# A minibinder against the strand edge of kinase-associated lipoprotein B

A tyrosine, followed directly by a lysine, marked the site on kinase-associated lipoprotein B from Bacillales, beside a strand available for backbone pairing. The starting design was a 68-residue minibinder.

Target sequence: MNHAGFTAGSLVRASYKTGEYIGEVVEQSSPAKAAVKILAVVKHPKQGNLHHPDNPDVAFFHQRRALSYQEIALMPIETIRPYQGSVPDYHQSLQQALEADMEEMRRTIRFAEKCLAELEQLKKEY

Starting binder sequence: QEYTFSEAFALYLLRLSKAERKAAARRLGGSIVRVDDGDYRVEVRTPEGTLVFRMDDDDDDVSVVLVQ

The two are predicted to dock like this:
Amino acid sequence: MNHAGFTAGSLVRASYKTGEYIGEVVEQSSPAKAAVKILAVVKHPKQGNLHHPDNPDVAFFHQRRALSYQEIALMPIETIRPYQGSVPDYHQSLQQALEADMEEMRRTIRFAEKCLAELEQLKKEY
Amino acid sequence: QEYTFSEAFALYLLRLSKAERKAAARRLGGSIVRVDDGDYRVEVRTPEGTLVFRMDDDDDDVSVVLVQ
């Protein structure tokens, strides 16, 4: 099936930069992109410089906000999929997505701290 | 599908290139503020509220929201 299934009013899951959202198609703006109106947040966008991931010492460490309720964004067609299901409350979805990203970051920090502790111990032995 | 004035205007601006969007914002008396390196926030007042655009210099990523 071609992308004709993304007519106005279709519920979709789509990505914008590193964030993922549930939204409603407004129109297909070009062969490569569709305008999608945001209804809920699935995945909060990543922070920092996306061209230099994992580098905290970049000149500009970007704060990246989730798209707002009813914000219209141009989404790459290849990221758009039909969505079947209820649309969660926007505010609840935003809080849940944010909290999930924060928990993932805390796990990453804890892992890095454990790795560093082992290396410090080895340094004493070498 | 029928659009409000602000929706129709937002879609018009979303169809432009980024250079054309910056020029259109200036012609309409909007403000352009650099948010960080490569991202811009543009505000355009309308009778229904303020249209806030976010644009990326490095690609065609753009979004718009009406803030009342």
């Amino acid at each position: 099936m071609n992308h004709a299934g993304f007519t106005a009013g279709s519920l979709v899951r789509a990505s914008y930069k590193t964030g993922e959202y549930i939204g409603e198609v407004v129109e297909q703006s070009s062969p490569a992109k569709a305008a999608v109106k945001i209804l809920a947040v699935v995945k909060h966008p990543k922070q920092g410089n996306l061209h230099h991931p994992d580098n905290p010492d970049v000149a500009f460490f970007h704060q990246r906000r989730a798209l707002s309720y009813q914000e219209i964004a141009l989404m790459p067609i290849e990221t758009i999929r039909p969505y079947q299901g209820s649309v969660p409350d926007y505010h609840q979805s935003l809080q849940q997505a944010l909290e999930a990203d924060m928990e993932e970051m805390r796990r990453t920090i804890r892992f890095a701290e454990k790795c560093l502790a082992e290396l410090e111990q080895l340094k004493k032995e070498y | 599908q029928e659009y409000t004035f602000s929706e129709a205007f937002a879609l018009y601006l979303l169809r432009l290139s980024k250079a054309e969007r910056k020029a259109a914002a200036r012609r309409l008396g909007g403000s352009i503020v650099r948010v960080d390196d490569g991202d811009y926030r543009v505000e355009v007042r309308t009778p229904e509220g303020t249209l806030v655009f976010r644009m990326d210099d490095d690609d065609d990523d753009v979004s718009v929201v009406l803030v009342q």

All structures were modelled, and every effect on binding was judged by computation rather than measured.

The binder's fourth strand (residues 61–65) paired with target Ile72 and Leu74, next to target Tyr16 and Lys17. An aspartate-rich loop led into that strand, and the binder's first helix lay against target Val26 and Glu27. Each mutant was compared with the baseline, the best design up to that point.

## The acidic loop, paired strand and first helix

Under D58Q, predicted binding to the target was better, and this mutant became the baseline. Binder Asp58 had only grazed target His51, whereas glutamine lay against it and formed a hydrogen bond. The longer side chain probably brought its amide within reach of the ring.

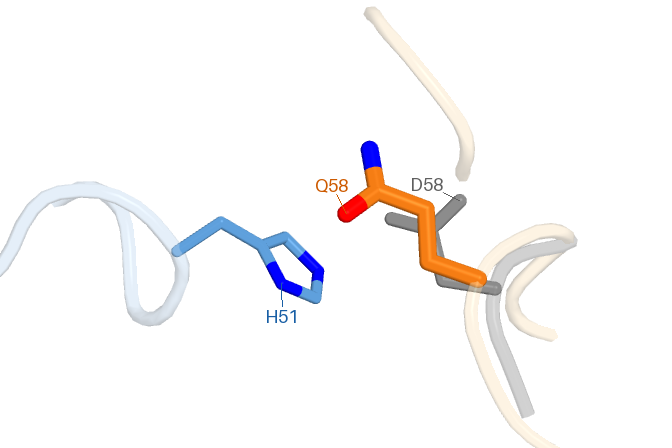
Close-up of D58Q beside target His51, with the old side chain gray, the new one orange and the target blue. Dashes in these pictures mark polar contacts in a single prediction; only those that persist from model to model count as bonds in the text.

V64A weakened predicted binding. Both residues paired with target Ile72 through the backbone, so the local contacts did not explain the result. Elsewhere, target Lys17 lost its salt bridges to binder Asp59 and Asp61 and gained one to Asp39.

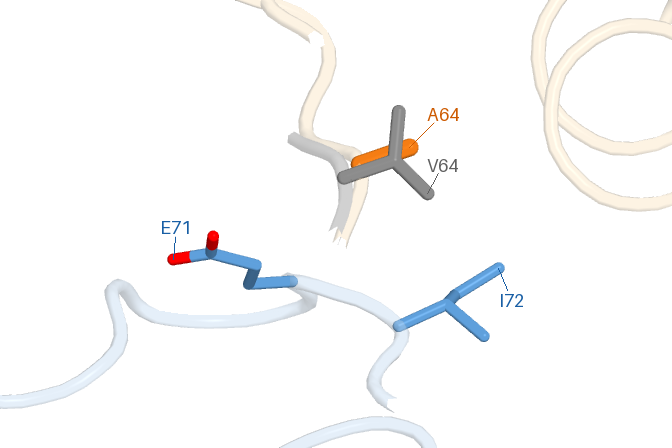
Close-up of V64A with target Glu71 and Ile72.

The computed verdict on R15H was reduced binding. Arg15, on the binder's first helix, had formed a salt bridge with target Glu27, while histidine made no lasting contact. Shorter and mostly uncharged, it was probably a poor partner for the carboxylate.

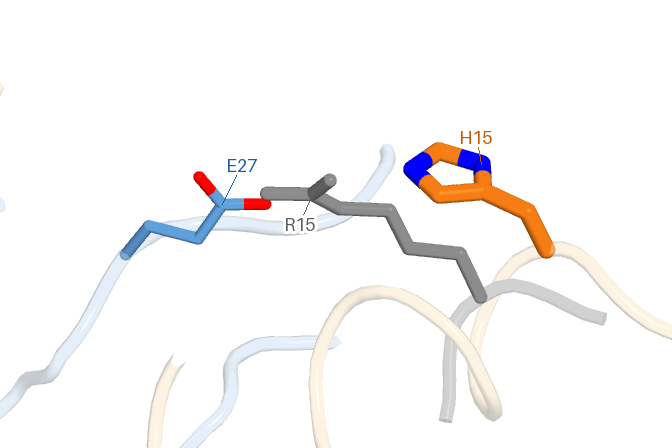
Close-up of R15H with target Glu27.

With D61Y in place, the binder was predicted to match the baseline, which was retained. Tyrosine gave up the aspartate's salt bridge to target Lys17 but still lay against that residue and Tyr16, and also reached target Pro76. A negative charge seemed dispensable here.

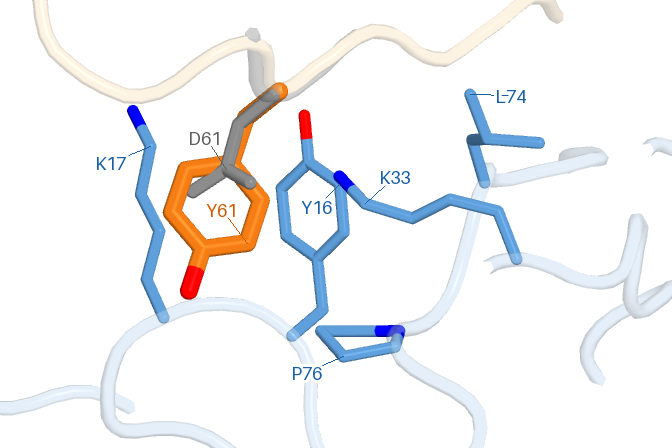
Close-up of D61Y among target Tyr16, Lys17, Lys33, Leu74 and Pro76.

Under R15Y, D37I, Q58Y and D60E together, predicted binding was far worse. The mutant could not be placed reliably on the target, so its contacts were unknown. It had replaced the partners of target Glu27, His51 and Lys33 at once, and no single mutation could be blamed.

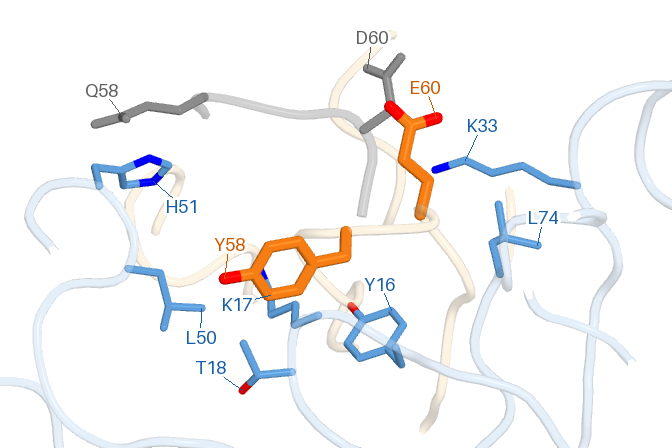
Close-up of Q58Y and D60E, laid onto the earlier design's pose, near target Lys17, Lys33 and His51.

D39Y with S63N weakened modelled binding. On the binder's second strand, Tyr39 exchanged a salt bridge to target Arg64 for a hydrogen bond to target Lys17. Binder Asn63 kept the serine's contacts with target Glu71 and Ala73 and added a hydrogen bond to Tyr16. The lost charge pair may have outweighed these gains, although neither mutation was tested alone.

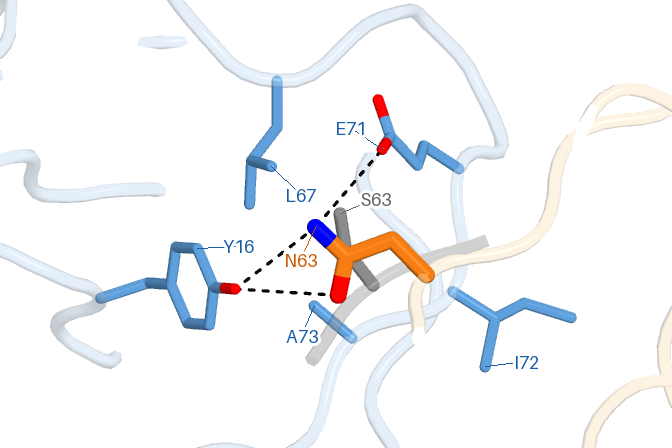
Close-up of S63N with target Tyr16, Glu71 and Ala73.

The computed verdict on D60Q was greatly reduced binding, with no dependable placement on the target. Binder Asp60 had made a backbone hydrogen bond to target Lys33, which glutamine could in principle also make. The short, charged side chain may therefore have helped to shape the loop before the paired strand.

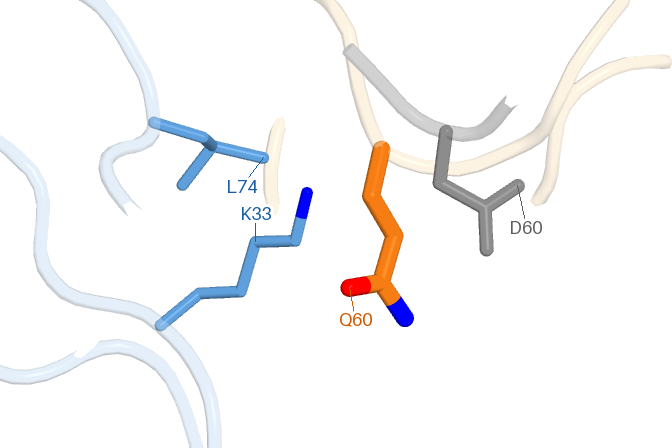
Close-up of D60Q with target Lys33 and Leu74.

With R21W and D61G in place, the binder was expected to bind about as well as the baseline, and neither was kept. Position 21, on the binder's second helix, made no persistent contact before or after. Gly61 only brushed target Tyr16 and Lys17, again suggesting that the aspartate's salt bridge was expendable.

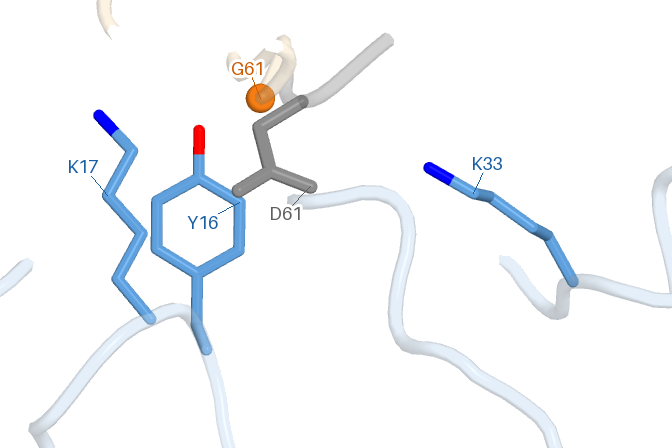
Close-up of D61G with target Tyr16, Lys17 and Lys33.

Under Q58N and D59A, predicted binding was worse. Binder Asn58, one methylene shorter than glutamine, lost the hydrogen bond to target His51, and binder Ala59 lost the salt bridge to target Lys17. Either could have contributed, but asparagine's faint contact resembled that of the equally short starting aspartate.

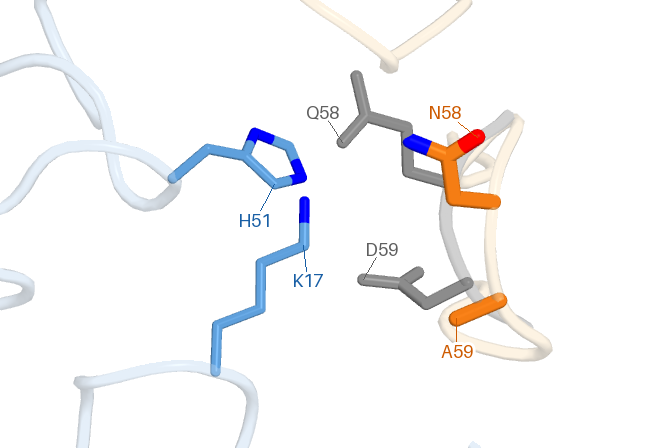
Close-up of Q58N and D59A with target Lys17 and His51.

The combination of L11I, Q58F, D59S and S63V weakened predicted binding. Binder Ile11 preserved the packing on target Val26 and Glu27. Binder Phe58 touched target His51 without a hydrogen bond, and Ser59 scarcely reached target Lys17. Binder Val63 gained packing on target Tyr16 and Leu67 but lost the hydrogen bond to Glu71. The added nonpolar contact apparently did not repay the polar losses.

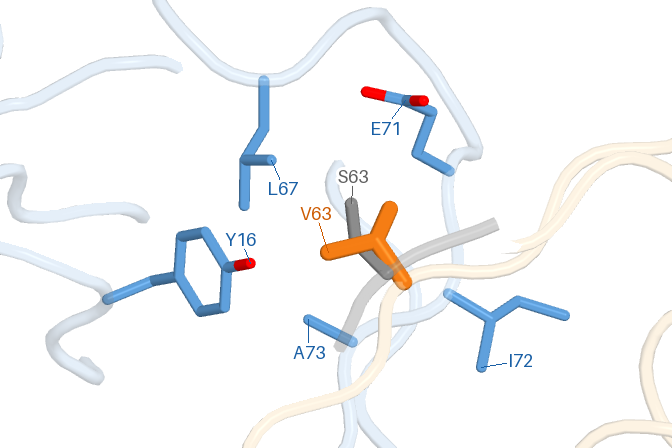
Close-up of S63V among target Tyr16, Leu67, Glu71 and Ala73.

## The helical face and the approach to the paired strand

The computed verdict on Q1D, E7L, R15L and R21Y together was greatly reduced binding. The binder shifted on the target, and its first helix lost the salt bridges from Glu7 to target Lys37 and from Arg15 to target Glu27. The new leucines made only glancing contacts, and positions 1 and 21 made no stable ones. This face of the target probably needed complementary charges.

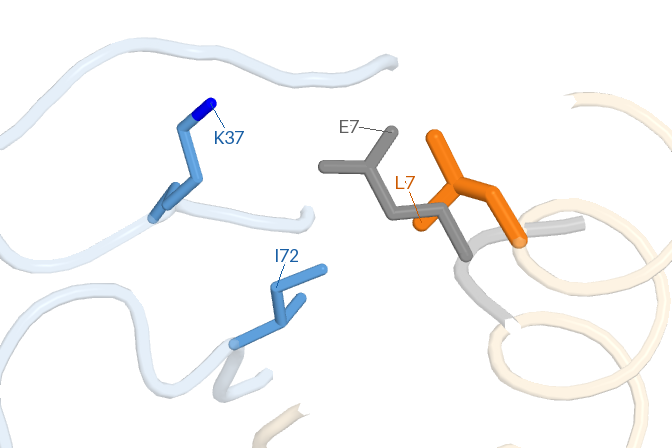
Close-up of E7L with target Lys37 and Ile72.

With D60N and D61Y in place, the binder was predicted to underperform the baseline. Binder Asn60 retained the backbone hydrogen bond to target Lys33, and Tyr61 rested on target Tyr16 and Lys17. Because D61Y alone had been neutral, D60N was the likelier cause, suggesting that charge mattered at position 60 even when size was preserved.

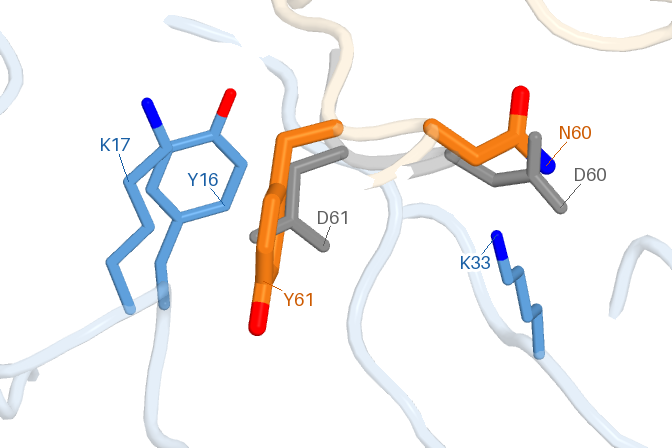
Close-up of D60N and D61Y with target Tyr16, Lys17 and Lys33.

Under D37A and D60R, predicted binding was far worse, and the model settled on no convincing complex. Binder Asp37 had been only marginally in contact with target His62. Arginine at position 60 would bring a long, positive side chain near target Lys33, a plausible but unisolated cause.

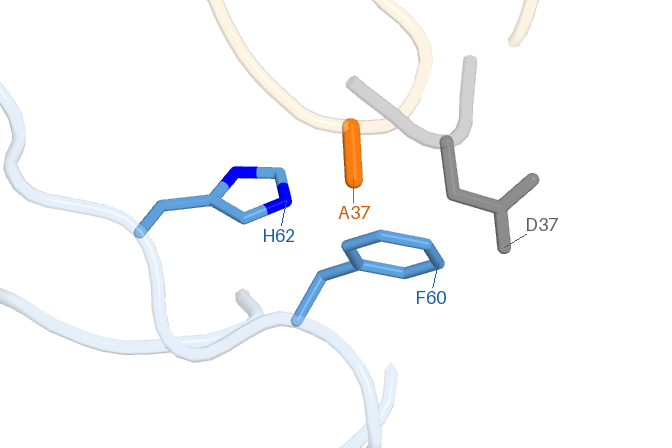
Close-up of D37A, laid onto the earlier design's pose, with target Phe60 and His62.

## The binder's sheet and amino terminus

E2P, D36E, V62A and V64A together improved predicted binding, and all were carried into the baseline. Binder position 2 remained out of contact, and Glu36 lost the aspartate's hold on target His62. Binder Ala62 kept its backbone bond to target Tyr16 but lost Leu74, while Ala64 still paired with target Ile72.

These local changes did not explain the gain, especially as V64A alone had been unfavorable. New contacts elsewhere, from binder Tyr3 to target Glu27 and from binder Arg54 to the backbone of target Ala66, hinted at a resettled interface.

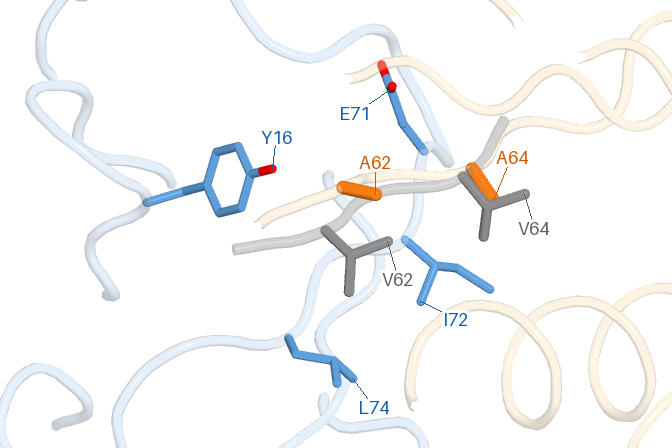
Close-up of V62A and V64A with target Tyr16, Glu71, Ile72 and Leu74.

The computed verdict on Y3F was essentially unchanged binding, and Tyr3 stayed. Near the binder's amino terminus, phenylalanine covered target Val26 and Glu27 as tyrosine had, but could not hydrogen-bond to Glu27. The hydroxyl apparently contributed little.

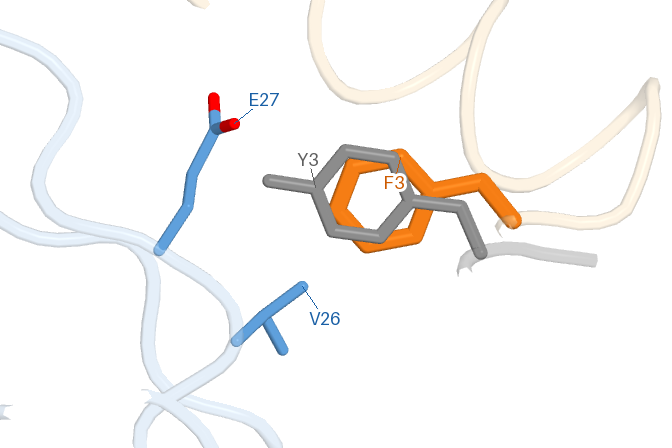
Close-up of Y3F with target Val26 and Glu27.

With R15V, D37T, R54I and Q58N in place, the binder was predicted to fall short of the baseline. Binder Val15 lost the salt bridge to target Glu27, and Ile54 lost the bonds to target Ala66 and Glu71. Binder Thr37 touched target His62 instead of Phe60. Asn58 abandoned the glutamine's network with target Asn49, Leu50, His51, His62 and Arg64. The loss of long polar side chains probably counted, though their shares could not be separated.

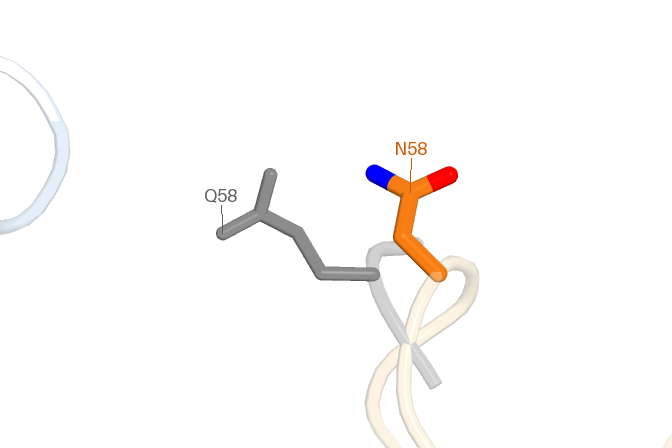
Close-up of Q58N, with the old binder laid onto the new pose and no target residue near enough to draw.

Under M55F, predicted binding was better, and the mutation joined the baseline. Neither residue at this position on the binder's third strand held a contact with the target. The binder nevertheless moved: its Glu36 engaged target His62 and Arg64, and its Asp60 regained a backbone bond to target Lys33. The effect was presumably indirect, perhaps through packing within the binder.

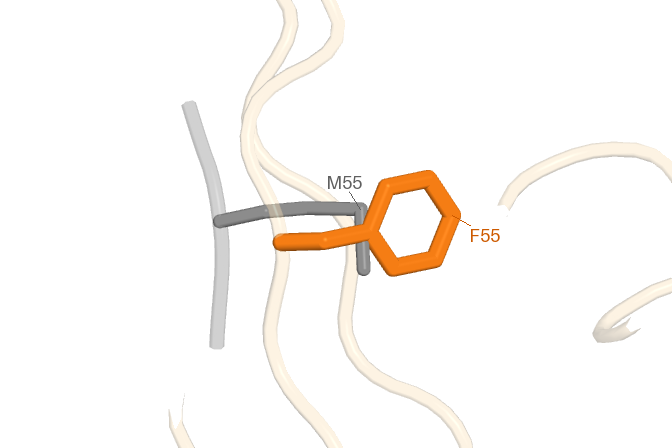
Close-up of M55F, with the old binder laid onto the new pose and no target residue near enough to draw.

F9L with D61S improved modelled binding, and both were kept. Position 9, on the binder's first helix, stayed clear of the target. Binder Ser61 still lay against target Tyr16 but gave up the salt bridges to Lys17 and Lys33. The contacts offered no explanation, and neither mutation could be credited alone.

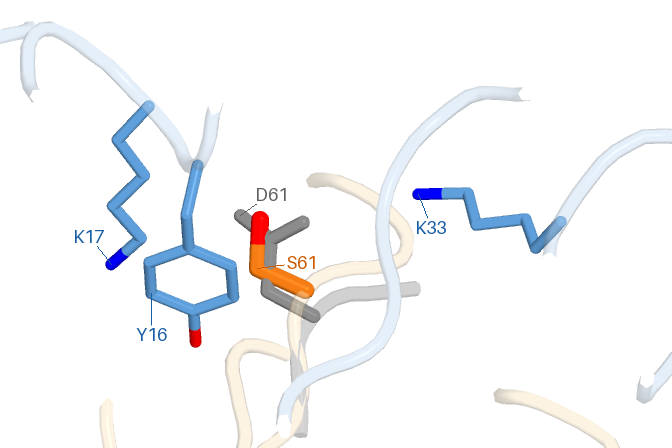
Close-up of D61S with target Tyr16, Lys17 and Lys33.

## The interface as a whole

The best design carried E2P, F9L, D36E, M55F, D58Q, D61S, V62A and V64A. It was predicted to bind far better than the starting design, with a confidently modelled interface.

Final binder sequence: QPYTFSEALALYLLRLSKAERKAAARRLGGSIVRVEDGDYRVEVRTPEGTLVFRFDDQDDSASAVLVQ

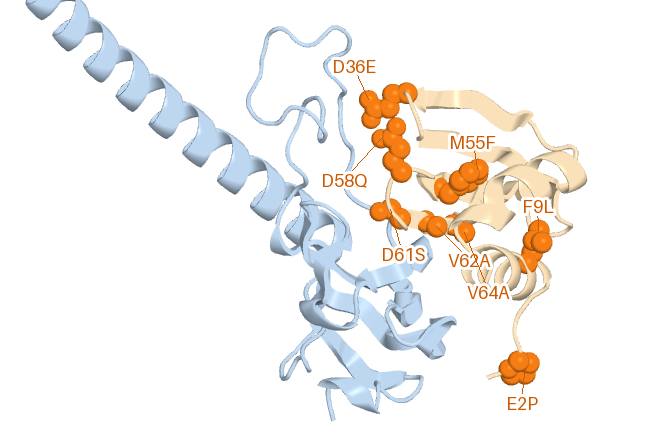
The whole final complex, with the target pale blue, the binder pale orange and side chains that differ from the start as orange spheres.

The predictions favored a binder strand paired with target Ile72 and Leu74, with Ser63 hydrogen-bonded to target Glu71. Alanines at binder positions 62 and 64 were favorable only as part of a combination, and position 61 did not need a charge. In the preceding loop, the predictions favored aspartate at 60, near target Lys33, and a glutamine at 58 long enough to reach target His51.

On the helical side, the favored design placed binder Tyr3, Leu11 and Leu14 against target Val26, Ile72 and Leu74, with phenylalanine equally acceptable at position 3. Binder Arg15 and Glu7 complemented target Glu27 and Lys37, while binder Glu36 and Asp56 met target Arg64 and Lys17. Phe55 appeared to help without touching the target. Every mutant that replaced binder Arg15, Gln58 or Asp60 was predicted to bind less well, making those the clearest changes to avoid.